The target was an amino acid-binding protein from unclassified Actinomycetota, or possibly one domain of it.

Target sequence: MATDLTIMIHDRPGAAADVADALGRSDVNIEGVCCTPSDGYGELHVVVADAARAREALHQAGIKVTDEREVLLLDVEDRPGVLADIARRVADAGVNLATLYLATSTRLVLGAEDLDGLRRAVS

Starting nanobody, numbered sequentially along the chain: QVQLVESGGGLAKPGGSLRLSCVATGTISDHNFMGWYRQAPGKDRELVAEIYDAGRTNYADSVKGRFTISRDDAKNAVYLQMSDLKSEDTAVYYCNIVDFLPTGGKIEPYRYWGQGTRVTVSS

A model of the two together, with the target as the first chain:
């Protein structure tokens, strides 16, 4: 289990770098990241193992964490069809994915309101 | 309905100072960015300064070291202290607030603008 942190950033050069710099200075590894643009801003998601340390690092840099969500980091093989297989298993279990993206080291980030159902579906 | 009321504009001599104020009425969440933009005649509106809810600031290069943005969350107010004014600072200054609200499982920015306050810097 890991934590997905939501951070609102401007859609300008350097905004994501500022977040990454703040985390790196506190030795917080970014396990995965994605960003969704929204009307001149970005909804940046970073996955971290130590949410409390990450929150403190970002606060010291003047950056607010908008939301936190517990997510699954799933080790997967890097081959054609793996995501389709996993997504099918989750769907067959009746679990709706709230978030899905790639992490480092050949892992998937999976989030759902029914996190326990999600965990069972991919076990 | 959020409404923004600017004040503090006027006439200044080069090298002078002015302090702009903007007060928001209505309900704003605790997750918002506040800022000042300006528009000179015949030019596009440009960012002057912004301040995040957790205190991080950003300034246009042309005003760094001369202008200071600050906020007072108890009053829903944002301020721009302008020092060492130059003729190129002549513009209409607009208060801006971006309120980040959860909508349908994501965070949406809602932008509010003031009517503007004129700043004229001339000999």
């Amino acid at each position: 289990m890991a934590t997905d942190l939501t951070i609102m950033i401007h859609d300008r050069p350097g905004a994501a770098a500022d977040v990454a710099d703040a985390l790196g200075r506190s030795d917080v590894n970014i396990e995965g990241v994605c960003c969704t643009p929204s009307d001149g801003y970005g909804e940046l998601h970073v996955v971290v193992a130590d949410a409390a340390r990450a929150r403190e690092a970002l606060h010291q840099a003047g950056i607010k964490v908008t939301d936190e969500r517990e997510v699954l980091l799933l080790d997967v093989e890097d081959r054609p069809g793996v995501l389709a297989d996993i997504a099918r298993r989750v769907a067959d279990a009746g679990v709706n994915l709230a978030t899905l993206y790639l992490a480092t080291s050949t892992r998937l980030v999976l989030g759902a309101e029914d996190l326990d159902g999600l965990r069972r579906a991919v076990s | 309905q959020v409404q923004l009321v600017e004040s503090g504009g006027g006439l200044a001599k080069p090298g002078g100072s002015l302090r702009l104020s903007c007060v928001a009425t209505g309900t704003i969440s605790d997750h918002n960015f506040m800022g000042w933009y300006r528009q000179a005649p015949g030019k596009d509106r440009e960012l002057v300064a912004e301040i995040y809810d957790a205190g991080r600031t950003n300034y246009a290069d042309s005003v760094k070291g001369r202008f200071t943005i600050s906020r007072d969350d108890a009053k829903n107010a944002v301020y721009l202290q302008m020092s060492d004014l130059k003729s190129e600072d002549t513009a209409v200054y607009y208060c801006n607030i971006v309120d980040f609200l959860p909508t349908g499982g994501k965070i949406e920015p809602y932008r509010y603008w003031g009517q503007g306050t004129r700043v004229t810097v001339s000999s």

All structures and outcomes here came from computational prediction, and no affinity was measured.

## Step 1: A54G

The mutation A54G removed a methyl group from CDR2 of the binder, where alanine had rested against target G62, I63 and K64. The variant ranked far better and became the parent, the design on which further mutations were made.

Glycine only grazed those three residues, and binder H31 lost its contact with target M8 and its hydrogen bond to target T66. The contacts therefore did not explain the gain. Glycine may have relieved crowding or allowed a backbone conformation that alanine disfavors.

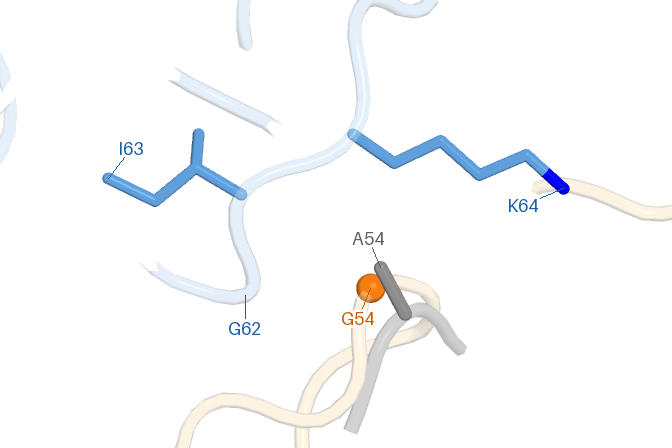
A54G beside target G62, I63 and K64, with the old side chain in gray, the new one in orange and target residues in blue. Throughout, dashed lines are the polar contacts of just the one model drawn; the text counts only contacts that most of the models share.

## Step 2: G55Y

The neighboring CDR2 glycine, which lay just within reach of target G62, was changed to tyrosine. This was predicted to be strongly deleterious, and the parent was kept. No reliable binding arrangement emerged, perhaps because the loop needed glycine's flexibility or had no room for a ring.

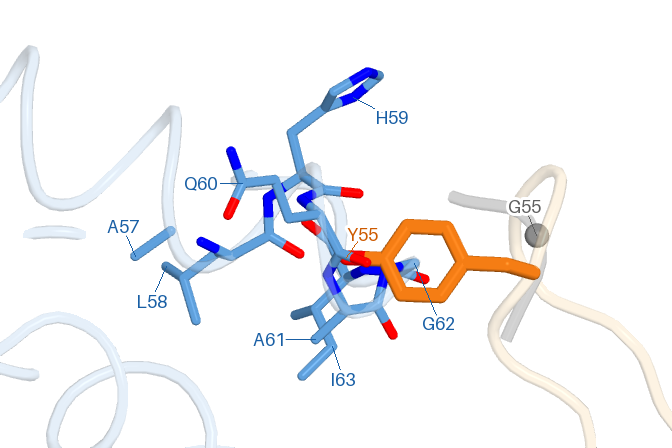
G55Y laid onto the parent's pose, with target residues A57 through I63.

## Step 3: R56K

Binder R56, also in CDR2, contacted target D18 and G62. It formed a salt bridge with D18, a hydrogen bond to the backbone of target A61 and a backbone-to-backbone hydrogen bond with G62. Its replacement by lysine was expected to enhance affinity, and the mutation was carried forward.

Lysine gave up the bond to A61 but kept the other interactions and added contact with target I63. Binder Y52 also gained a hydrogen bond to the backbone of target H10. The slimmer side chain probably let CDR2 settle more snugly while still supplying a positive charge.

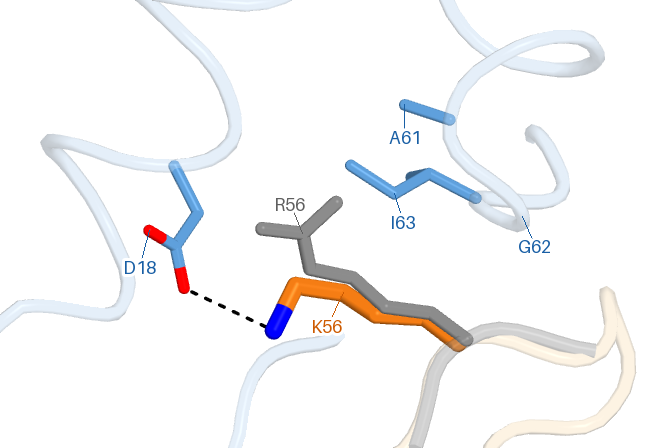
R56K with target D18, A61, G62 and I63.

## Step 4: D53H

In CDR2, binder D53 lay against target K64. The histidine variant ranked far worse and was discarded. Its position on the target was uncertain, but a plausible cause was the exchange of a small, negative side chain for a larger, mostly neutral ring beside a positive lysine.

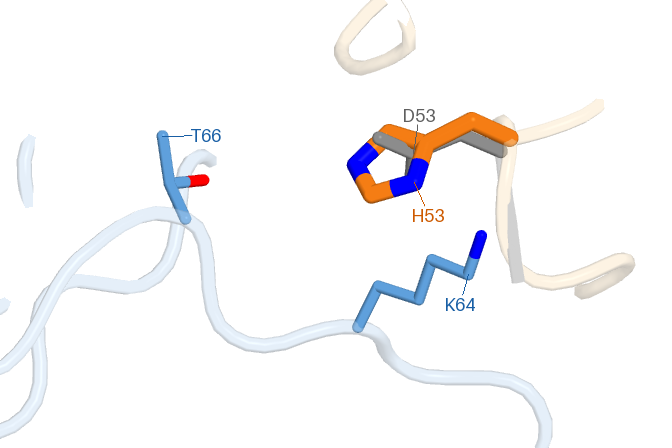
D53H with target K64 and T66.

## Step 5: D30E, V98G, I107M and R111I

This step combined mutations in two binder loops. In CDR1, D30 made a backbone hydrogen bond to target K64. In CDR3, V98 touched target Y41, while I107 contacted target M8, E43 and T66 and made a backbone hydrogen bond to E43. R111 lay against target D39 and Y41, forming a salt bridge with D39 and a hydrogen bond to its backbone.

Together the mutations were predicted to weaken binding greatly, and none was retained. The complex could not be modelled with confidence. Removing the valine side chain and the arginine charge could both have been costly, but no single mutation could be blamed.

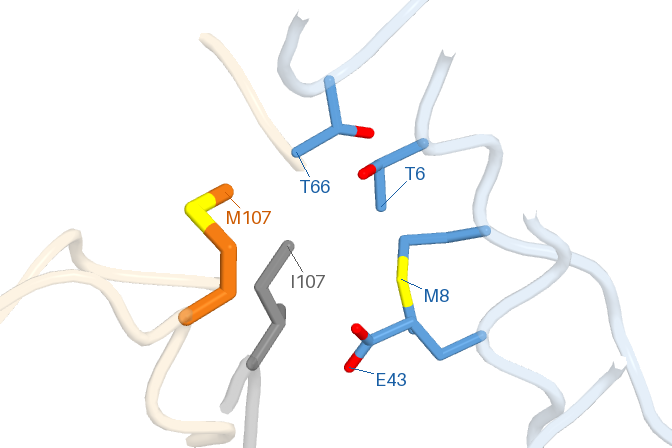
I107M laid onto the parent's pose, with target T6, M8, E43 and T66.

## Step 6: K56I

Isoleucine replaced binder K56, which had touched target D18, G62 and I63, pairing its charge with D18 and its backbone with G62. A large reduction in affinity was expected, so lysine stayed. The variant had no dependable docked structure. Isoleucine cannot form a salt bridge, which suggested that the charge shared by arginine and lysine mattered here.

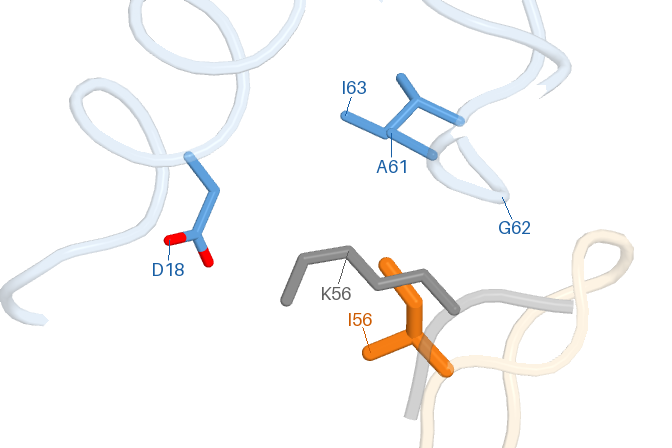
K56I with target D18, A61, G62 and I63.

## Step 7: G55F

In the current parent, binder G55 shared a backbone hydrogen bond with target G62. Phenylalanine at this position ranked far worse and was not adopted. As with tyrosine, the binder could not be placed reliably, so the tyrosine hydroxyl was unlikely to have been the problem.

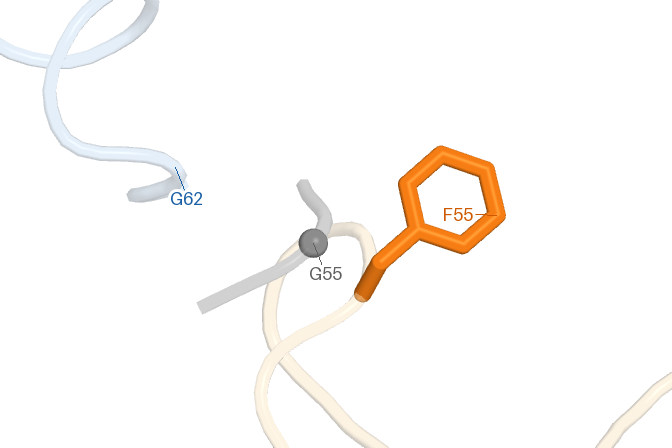
G55F beside target G62.

## Step 8: P109L

The CDR3 proline at position 109 sat against target S38 and Y41. Changing it to leucine was predicted to be neutral, and the parent was unchanged.

Leucine kept the Y41 contact but not the one with S38. Binder I107 reached target T6, losing its contact with T66 and its backbone bond to E43. Framework L47 met target H10, while binder H31 lost touch with target K64. These gains and losses may have balanced, with either nonpolar residue able to cover the Y41 ring.

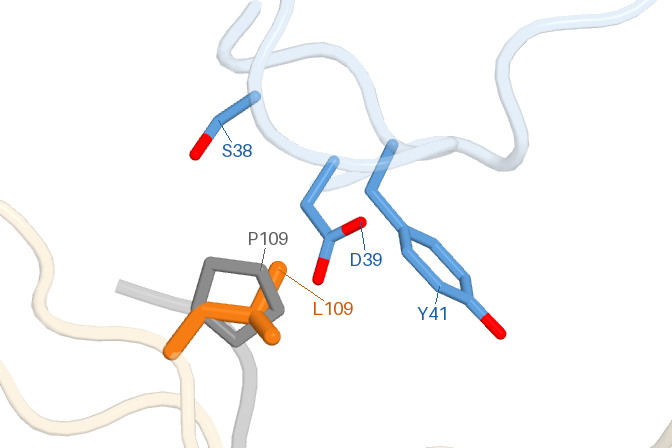
P109L with target S38, D39 and Y41.

## Step 9: G54N

Asparagine was introduced at binder G54, which only brushed target G62, I63 and K64. The mutation was predicted to be highly deleterious and was dropped. No trustworthy complex was obtained. Since glycine had outranked both alanine and asparagine, the simplest inference was that this position had little room for a side chain.

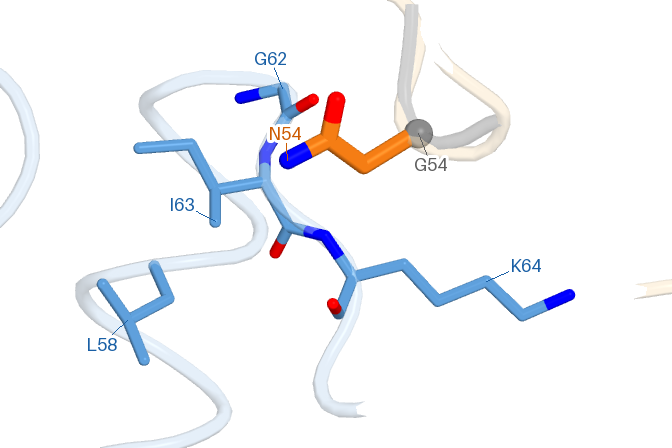
G54N laid onto the parent's pose, with target L58, G62, I63 and K64.

## Step 10: E50L

Binder E50 in CDR2 lay against target H10 and formed a hydrogen bond with it. Substituting leucine was expected to reduce affinity sharply, and glutamate was retained. The variant's binding mode was unresolved. Leucine offers similar bulk but no side-chain hydrogen bonding, so the loss of a polar partner for H10 was a likely cause.

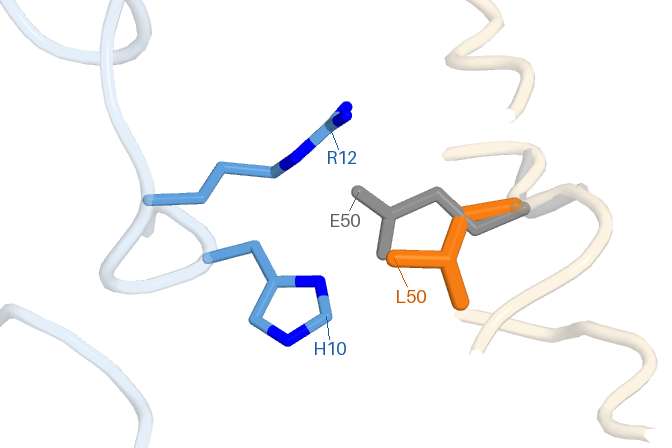
E50L laid onto the parent's pose, with target H10 and R12.

## Step 11: F33L, E50Y, N58D and F100L

Two of these mutations replaced aromatic binder residues: F33 in CDR1 contacted target M8, I9 and Y41, and F100 in CDR3 contacted M8 and Y41. In CDR2, E50 was hydrogen-bonded to target H10, and N58 made only marginal contact with target R12 and D18.

The combination ranked far worse and was set aside, with no confidently placed complex. Smaller side chains may have covered M8 and Y41 poorly, and the E50 carboxylate was again missing, but these effects could not be separated.

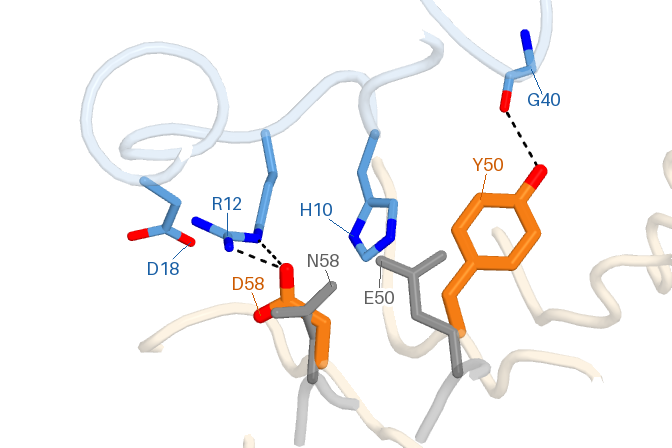
E50Y and N58D with target H10, R12, D18 and G40.

## Step 12: G55L

Leucine took the place of binder G55, whose backbone was hydrogen-bonded to that of target G62. Predicted binding weakened greatly, and the parent stood. Once more the docking was unreliable. An aliphatic side chain had fared like the two aromatic ones, pointing to limited space or a need for glycine's backbone geometry.

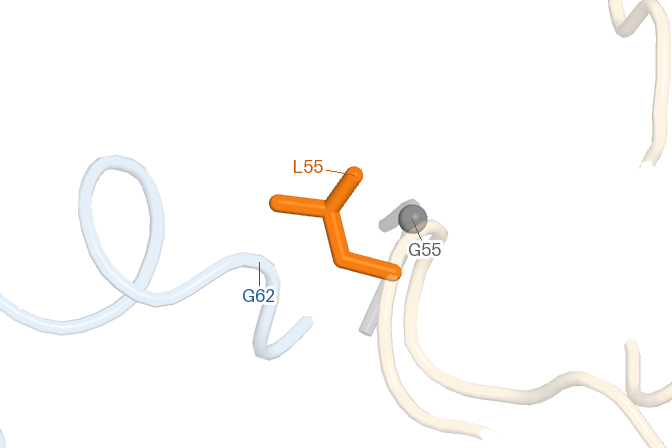
G55L beside target G62.

## Step 13: D30Y, F100Q, K106R and R111K

In CDR1 of the parent, D30 made a backbone hydrogen bond to target K64. In CDR3, F100 covered target M8 and Y41, K106 skimmed target S38 and E43, and R111 contacted target Y41 and formed a salt bridge and a hydrogen bond with target D39.

Mutating all four was predicted to be strongly deleterious, and the set was rejected. No convincing arrangement of the two proteins was found. Polar glutamine may have suited the M8 and Y41 surface poorly, although any of the other mutations could have contributed.

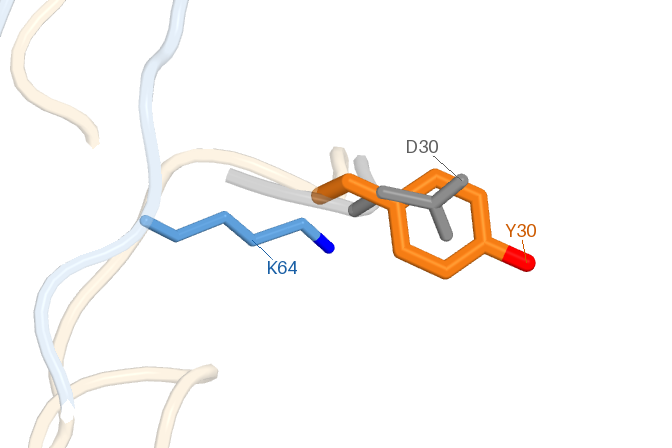
D30Y laid onto the parent's pose, with target K64.

## Step 14: N58L, T103R, K106H and P109L

Binder N58 in CDR2 had only slight contact with target R12 and D18. In CDR3, T103 had no consistent partner, K106 grazed target S38 and E43, and P109 rested on target S38 and Y41. The four mutations together were predicted to strengthen binding, and this variant became the parent.

Binder L58 now lay against target H10, and L109 against Y41. R103 had no consistent partner either, and H106 only brushed E43. Elsewhere, binder E50 gained contact and a hydrogen bond with Y41, and binder P102 reached target D67. Binder R111 lost its close packing with target D39 and Y41 but kept its salt bridge. Added nonpolar contact with H10 was a plausible benefit, especially as P109L alone had been neutral, but N58L was never tested by itself.

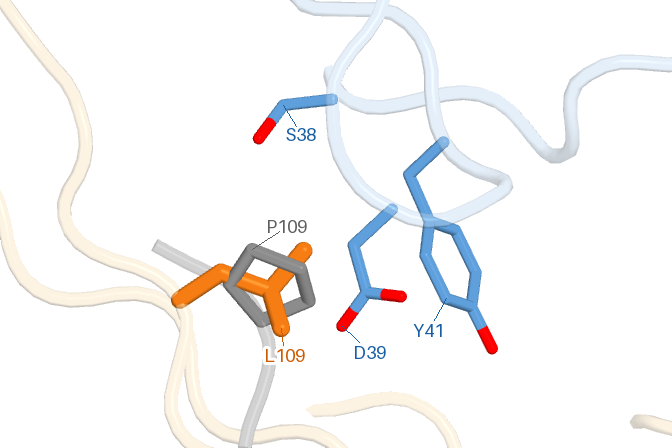
P109L with target S38, D39 and Y41.

## Step 15: K56I

K56I was applied to the new parent, in which binder K56 still touched target D18, G62 and I63, with the same salt bridge and backbone hydrogen bond. The variant ranked worse, and lysine was kept.

This time the contacts could be examined. Isoleucine touched only G62, having lost the salt bridge, the backbone bond and the I63 contact, and binder F33 lost contact with target I9. This supported the inference that position 56 needed a long, positive side chain to reach D18.

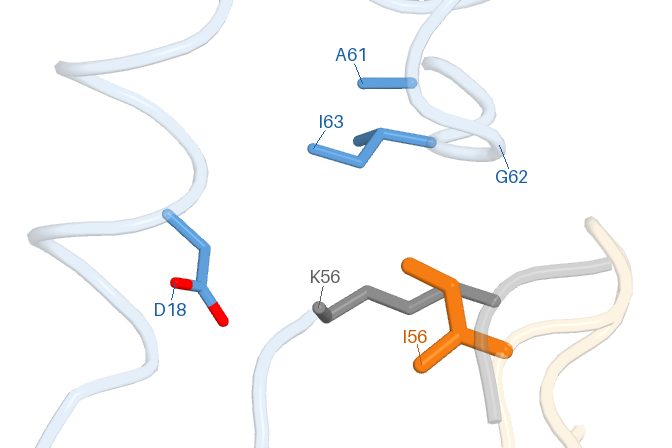
K56I with target D18, A61, G62 and I63.

## The final design and the target's preferences

The best design was the variant from step 14, carrying A54G, R56K, N58L, T103R, K106H and P109L. It ranked far better than the starting nanobody, and its interface was predicted with confidence.

Final sequence: QVQLVESGGGLAKPGGSLRLSCVATGTISDHNFMGWYRQAPGKDRELVAEIYDGGKTLYADSVKGRFTISRDDAKNAVYLQMSDLKSEDTAVYYCNIVDFLPRGGHIELYRYWGQGTRVTVSS

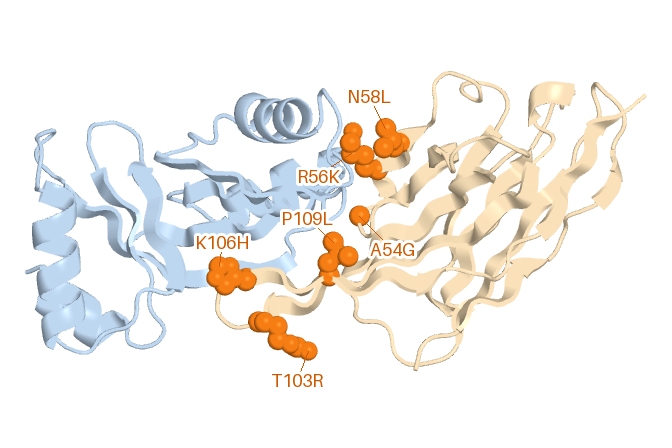
The whole final complex, with the target in pale blue, the binder in pale orange and side chains that differ from the start as orange spheres.

The predictions favored a compact CDR2 against target G62 to K64, with glycine at binder positions 54 and 55 and aspartate at 53 beside K64. Position 56 was best filled by a positive residue facing target D18, with lysine preferred to arginine. Target H10 was met by hydrogen bonds from binder E50 and Y52 and by nonpolar contact from L47 and L58.

The target surface around M8 and Y41 was covered by aromatic and aliphatic binder residues: F33, V98, F100, I107 and either proline or leucine at 109. Nearby, binder R111 paired with target D39. Apart from position 109, these residues were changed only in groups, so their individual importance remained uncertain. The clearest changes to avoid, according to the predictions, were adding side chains at 54 or 55, placing histidine at 53, and replacing the charged residues at 50 or 56 with nonpolar ones.